The target was a DUF6285 domain-containing protein from Pseudomonadota, and the starting design was an 89-residue minibinder. Every structure and binding outcome here was computed, not measured.

Target sequence: MREQPSAPELIQAVADFLRDDALPRLDGLTAFHARVAVSLLEIVRRELELGPEADAQERARLQDLLGNEGGLDALNRELCERIARGEADARTPGLMPHLLRTGLDKLAVDQPGYSTYLRLQQHNLEGEQ

Starting binder sequence: SEKARRRWQTALALYGLRKILAGAYINFLDNIGRFMAARQRVAEQGTEEEYKEEAEAEARLLDAAKILANTPMTVPDETKAVLEKARAQ

Computed backbone of the complex, before any changes:
């Protein structure tokens, strides 16, 4: 049985070509757009690799916190409403760990090199476990 | 071609939206850090001023969480216009 390149692997190969081979030959507006294209491809790659599990875990945490089932959009709106009404706050069990994990998971896809994200990820793992 | 240009303009608008969303997450994480620091100061010293600072940090953190949950509603008008044009192909 032969292994086939996955969609994330194909996306990264195109991003690598653009970054390593095409970009050095470009200038001006075209080079700017090529840099944006590379960034977008790598975001999409990370979203395909990390997003499904992160979304499933986010939904599970929200369902536990709220005592409801539903889609992520509906669950997040309910959480926002409880916070606005004062029914949830920083002392609500599980809320702060949930918000922290959600933020870290989103930045892992969008901006994995962000320095505050890296410090919080390291601190949280060492302090919690 | 015209179709390719419209598709690329849509991609740029989506990239802009993701940067706005990332900014909302960054602001939220910064507020977590500030609240955790304020809470530690209350635990160590517990002065009236430090309790006030913790309450203010908590309020900002909860507001940042609300903004994050509703970020699609705060997308700049120019980004919305590009997305609407792309959907109307």

The binder lay against the target with two helices. On helix 1, W8, L12 and Y15 covered the target helix spanning H33 to I43, while R18 formed salt bridges with target E47 and D110. Further along, binder Y25, I26, F28, L29 and I32 met a largely nonpolar surface around target M96 to L107. On helix 2, E54 and E58 paired with target R91, and L61, L62, A65, K66 and A69 rested against target side chains between N76 and L99. This design was the first template, the running best on which changes were made.

## Variant 1

Change: W8->T. Verdict: predicted to destabilize binding. W8 had hydrogen-bonded to target H33 and packed against it and neighbouring V36, A37 and L40. With threonine, the binder could not be placed reliably, suggesting that a short side chain could not replace the broad indole ring.

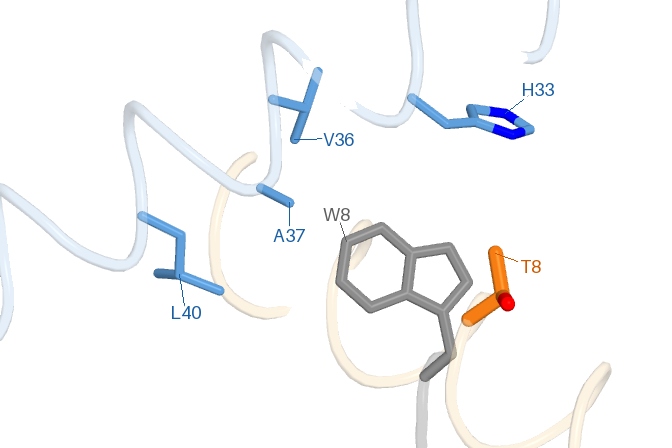
W8->T, with the old side chain gray, the new one orange, and target H33, V36, A37 and L40 blue. Only one of the repeated predictions is pictured each time, with dashes for its possible hydrogen bonds; the text goes by what most predictions agree on, which may be fewer bonds.

## Variant 2

With D30->N, L62->N and A65->Y, predicted binding stayed put. Position 65 traded target L99 for I83, while position 62 lost its packing against target I83 and D89. Position 30 only grazed target Y114 in either form. Gains and losses may have cancelled, and none of the changes was kept.

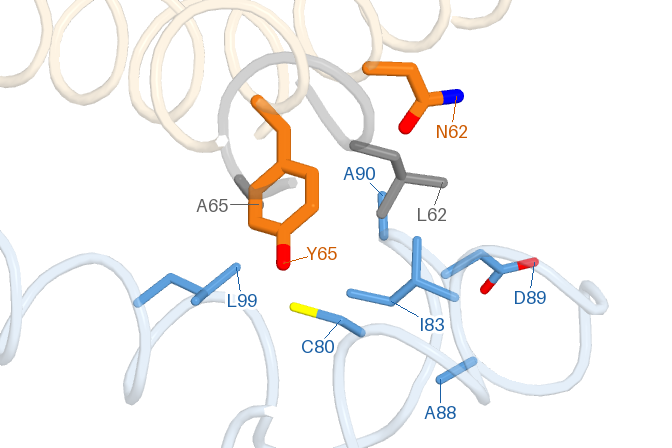
A65->Y and L62->N near target I83, D89 and L99.

## Variant 3

After P72->W, the binder was predicted to bind far more readily. Proline had made no lasting contact from this helix 2 position, whereas tryptophan reached target N76 and C80, and binder A69 also gained target C80. Some helix 1 contacts shifted too. The added buried surface probably helped, as might removing a proline from a helix. This variant became the template.

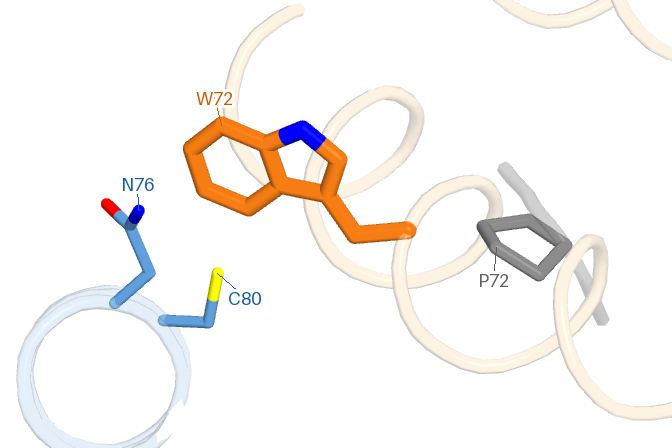
P72->W beside target N76 and C80, with the old binder laid onto the new pose.

## Variant 4

Changes: Y15->L, E58->L and K66->F. Verdict: predicted to destabilize binding severely. Y15 had covered target V36, S39 and L40, E58 had formed a salt bridge with target R91, and K66 had been peripheral. No trustworthy bound arrangement emerged. Losing the ring or the charge pair could have been responsible, but the changes were not tested separately.

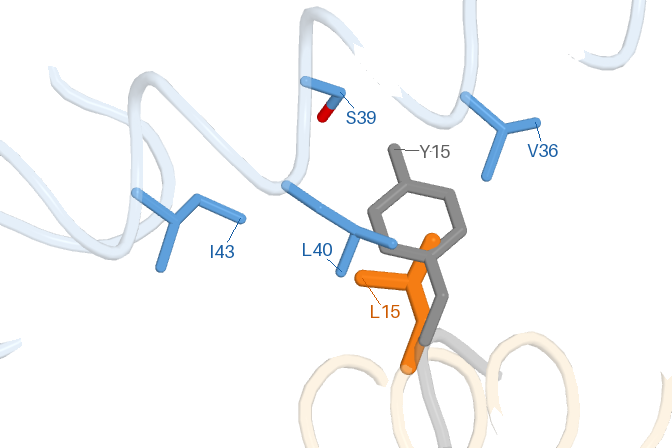
Y15->L with target V36, S39, L40 and I43.

## Variant 5

With Y25->W, predicted binding went up sharply. On helix 1, tyrosine had touched target G103 and K106; tryptophan kept both and extended to target L99 and T102. Binder F28 also gained target M96. Glycine leaves a shallow hollow on a helix surface, and the wider ring plausibly filled the one at target G103 better. W25 joined W72 in the template.

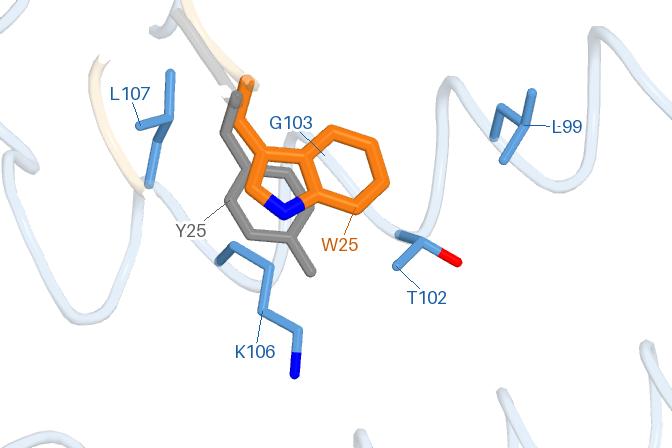
Y25->W with target L99, T102, G103 and K106.

## Variant 6

Carrying D30->E, the binder was expected to bind as before. Both acids hydrogen-bonded from helix 1 to target Y114, so the extra length apparently added little, although binder R18 picked up target I43. The template kept D30.

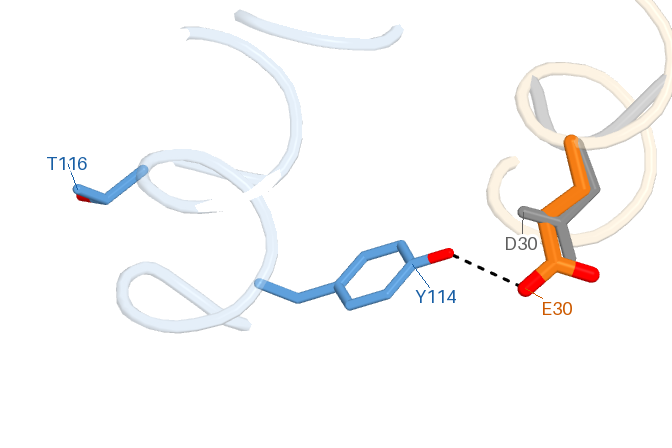
D30->E beside target Y114 and T116.

## Variant 7

Changes: L62->N, A65->F and P76->T. Verdict: stabilizing for binding in the prediction. On helix 2, A65 had only brushed target I83, but phenylalanine settled among target I83, D89, A90, L95, M96 and L99. N62 replaced a marginal contact with packing against target D89 and a hydrogen bond to the backbone of target A90. T76 just reached target R77, which now formed a salt bridge with binder D77.

Filling the mostly nonpolar pocket was a plausible contributor, though no single change could be credited. All three entered the template.

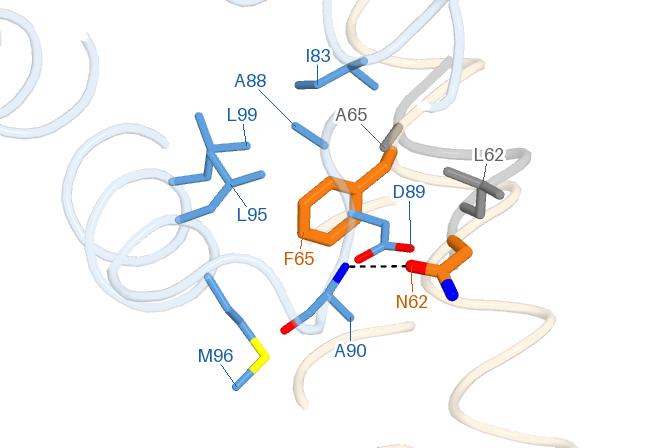
A65->F and L62->N among target I83, D89, A90, L95, M96 and L99.

## Variant 8

With W25->F, L29->Y and W72->N, modelled binding went down. F25 no longer reached target L99. Y29 kept target L100 and gained L118, but lost the leucine's contacts with target G103, L107 and L120. Where W72 had spanned target D73, N76, R77 and C80, asparagine touched only C80. Shrinking both tryptophans probably cost buried surface, though each change's share was unresolved. The template stood.

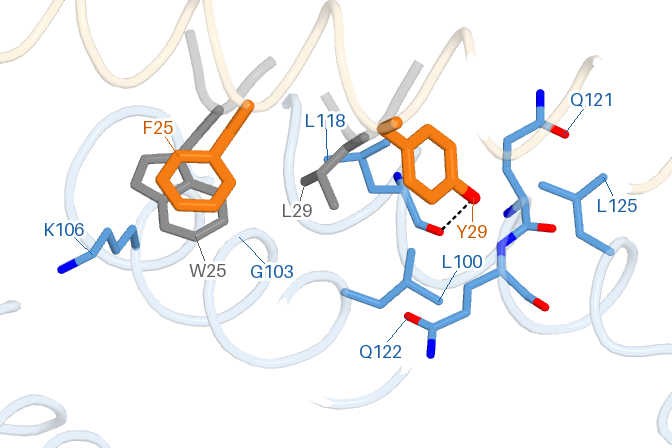
L29->Y and W25->F near target L100, G103, K106 and L118.

## Variant 9

After G33->I, the binder was predicted to bind much as before. Glycine had skimmed target L120 from helix 1, and isoleucine packed against target Q121 and Q122, while binder F65 lost target M96. Contact with these polar side chains may have been worth little, and the change was set aside.

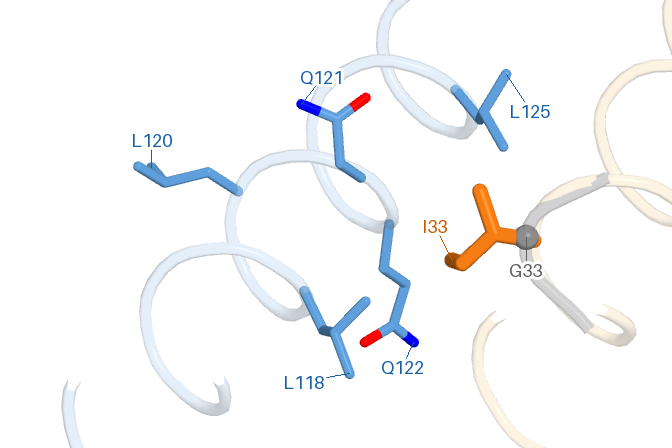
G33->I beside target L120, Q121 and Q122.

## Variant 10

Change: A69->M. Verdict: predicted to be strongly destabilizing for binding. Alanine had sat against target C80 and I83; methionine kept only C80. Nearby, binder F65 lost target L95 and M96, and binder N62 lost its packing against target D89. The longer side chain may have wedged helix 2 away from a close fit. A69 stayed.

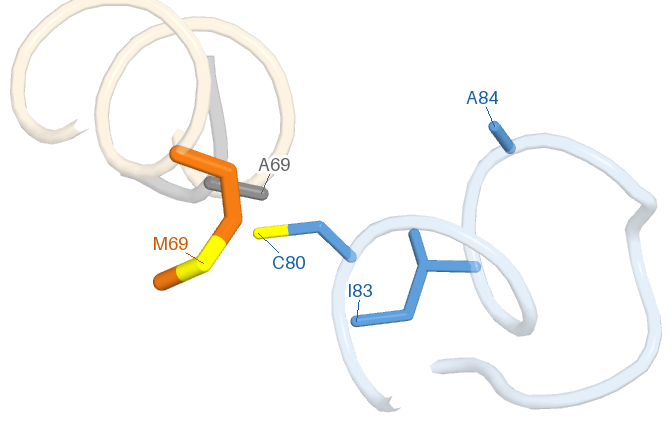
A69->M with target C80, I83 and A84.

## Variant 11

With F65->L, computed binding held steady. Leucine retained target I83, D89 and M96 but gave up A90, L95 and L99, while binder F28 and L61 gained target M96. A somewhat smaller hydrophobic side chain seemed sufficient, perhaps because its neighbours compensated. The template kept F65.

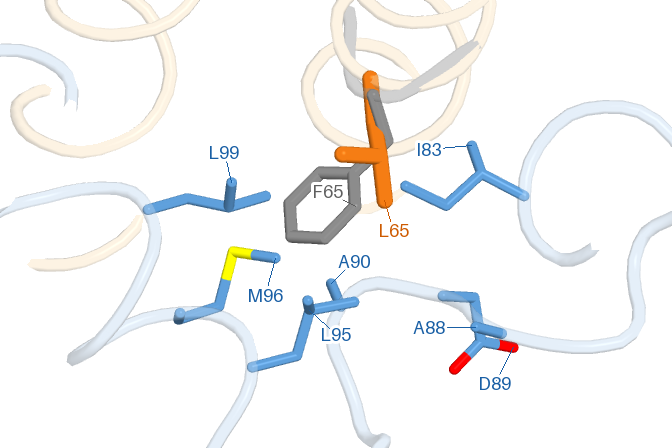
F65->L among target I83, D89, L95, M96 and L99.

## Variant 12

Carrying M73->W, the binder was expected to bind far less readily. Methionine had lain against target C80 and E81, whereas tryptophan met target R77 and C80. Binder A69 lost target I83, and binder F65 lost target L95 and M96. As at position 69, added bulk appeared to disturb the seating of helix 2, and the change was dropped.

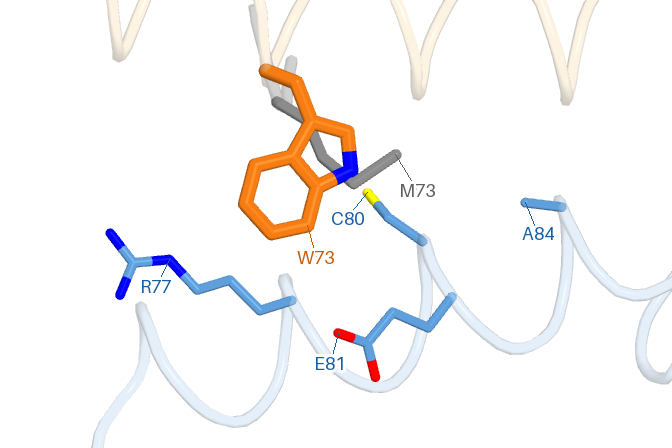
M73->W beside target R77, C80 and E81.

## Variant 13

Change: L12->Q. Verdict: neutral for predicted binding. Leucine had packed against target H33 and V36 from helix 1, while glutamine only skirted target F32 and H33. That packing seemed dispensable, but replacing it brought no advantage, so L12 remained.

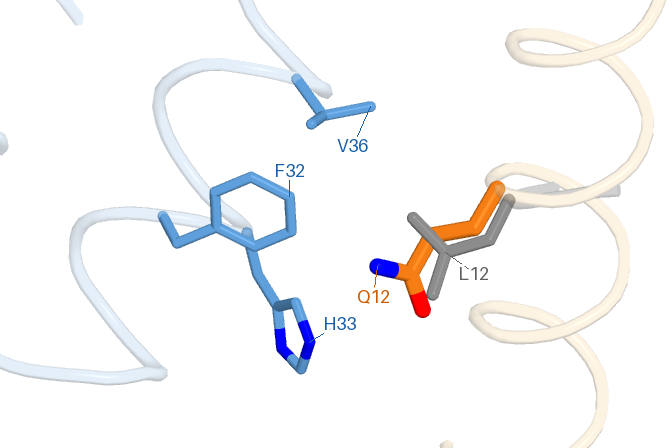
L12->Q with target F32, H33 and V36.

## Variant 14

With D30->N, M36->R and F65->M, predicted binding stayed about level. Position 30 lost a hydrogen bond to target T116, and position 36 moved from target H123 to L125. M65 kept the phenylalanine's partners except target M96, consistent with a pocket that accepted several hydrophobic shapes. Nothing was carried forward.

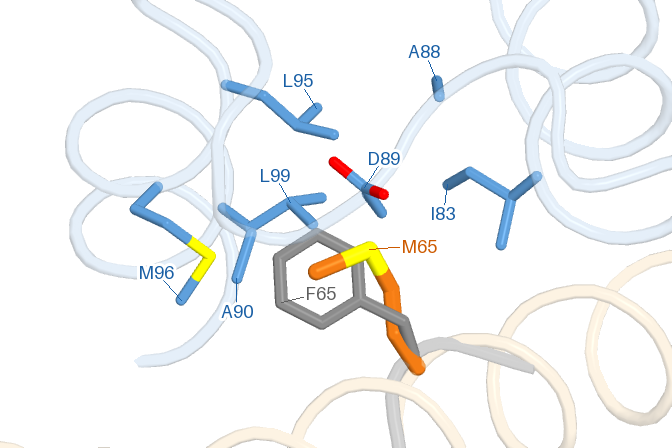
F65->M among target I83, D89, A90, L95, M96 and L99.

## Variant 15

After F28->I, N70->I and D77->Y, the binder was modelled to bind as before. Packing between position 28 and target L99 faded to a light touch, position 70 lost its faint contact with target A84, and the salt bridge from binder D77 to target R77 disappeared. None of these interactions seemed essential. The template was unchanged.

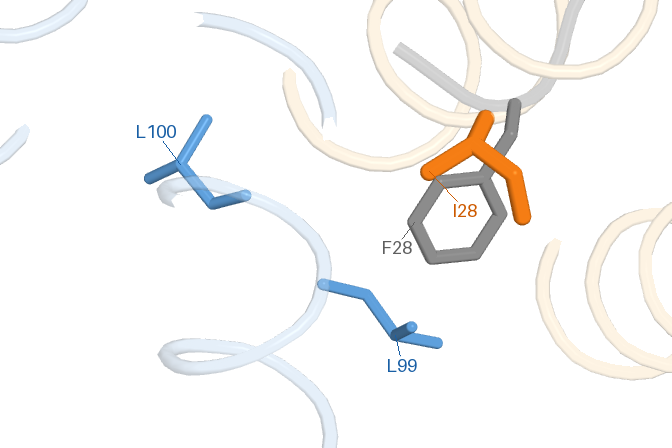
F28->I beside target L99 and L100.

## Variant 16

Changes: F65->W, L68->Y and D77->H. Verdict: heavily destabilizing for predicted binding. W65 kept target I83 and L99 but shifted toward target L79 and C80, leaving D89, A90, L95 and M96. Position 68 lost its slight contact with target L99, and position 77 its salt bridge. Since variant 15 had tolerated losing that bridge, an oversized ring at 65 was a likelier cause, although Y68 and H77 could not be excluded. The template stood.

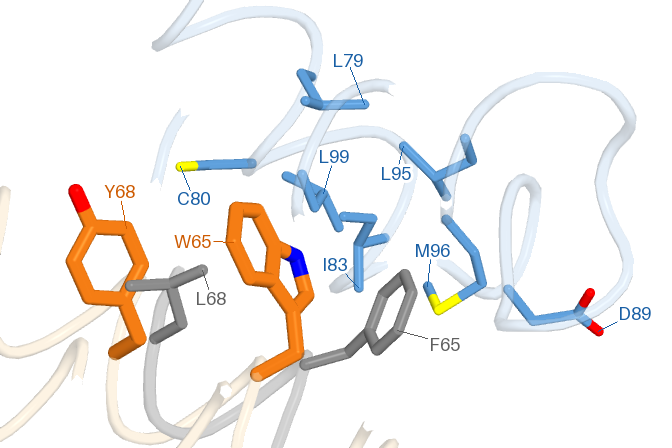
F65->W and L68->Y near target L79, C80, I83 and L99.

## Variant 17

With M36->Y, computed binding stayed put. On helix 1, methionine had touched target H123, while tyrosine lay against target M96 and L125. The exchange appeared roughly even and was not kept.

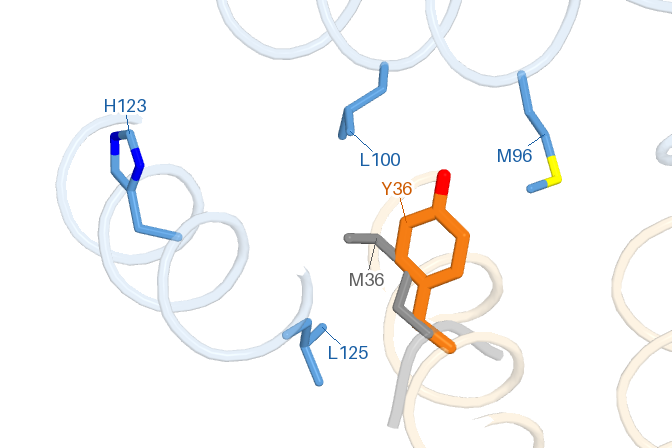
M36->Y with target M96, H123 and L125.

## The best design

Variant 7 was the best overall and was predicted to bind far better than the start. It carried Y25->W, L62->N, A65->F, P72->W and P76->T.

Final binder sequence: SEKARRRWQTALALYGLRKILAGAWINFLDNIGRFMAARQRVAEQGTEEEYKEEAEAEARLNDAFKILANTWMTVTDETKAVLEKARAQ

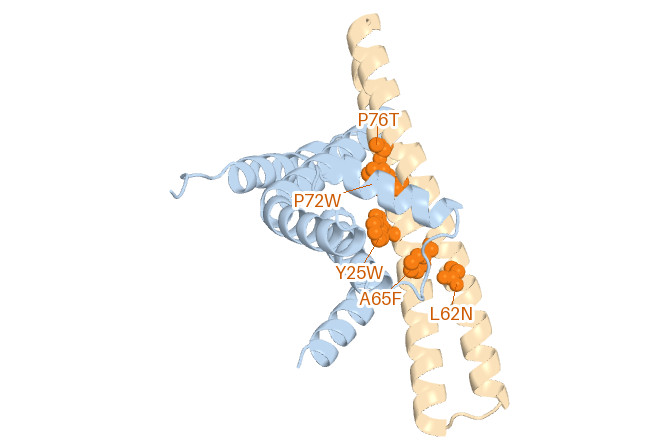
The final complex, with the target pale blue, the binder pale orange and side chains that differ from the start as orange spheres.

## What this target wants

The predictions most clearly favored tryptophan at binder position 25, over target G103, and at 72, against target N76 and C80; each gave a large gain alone. In the pocket around target I83, M96 and L99, they favored a medium-sized hydrophobic residue at binder position 65, with phenylalanine, leucine and methionine designs faring similarly. Binder N62 added a hydrogen bond to the target backbone, though its separate value was unknown.

The favored designs also kept binder W8 against target H33, and a small A69 and flexible M73 against target C80. Aromatic Y15, aliphatic L29 and acidic E58 looked worth preserving in the binder, on the weaker evidence of combined changes, while the salt bridges of binder R18 went untested. Binder positions 12, 28, 30, 33, 36, 70 and 77 each tolerated a substitution without gain.

The predictions argued against shrinking binder W8, adding bulk at 69 or 73 and, less certainly, placing tryptophan at 65. Large side chains seemed to help where they reached uncovered target surface, and to hurt where the helices already fitted closely.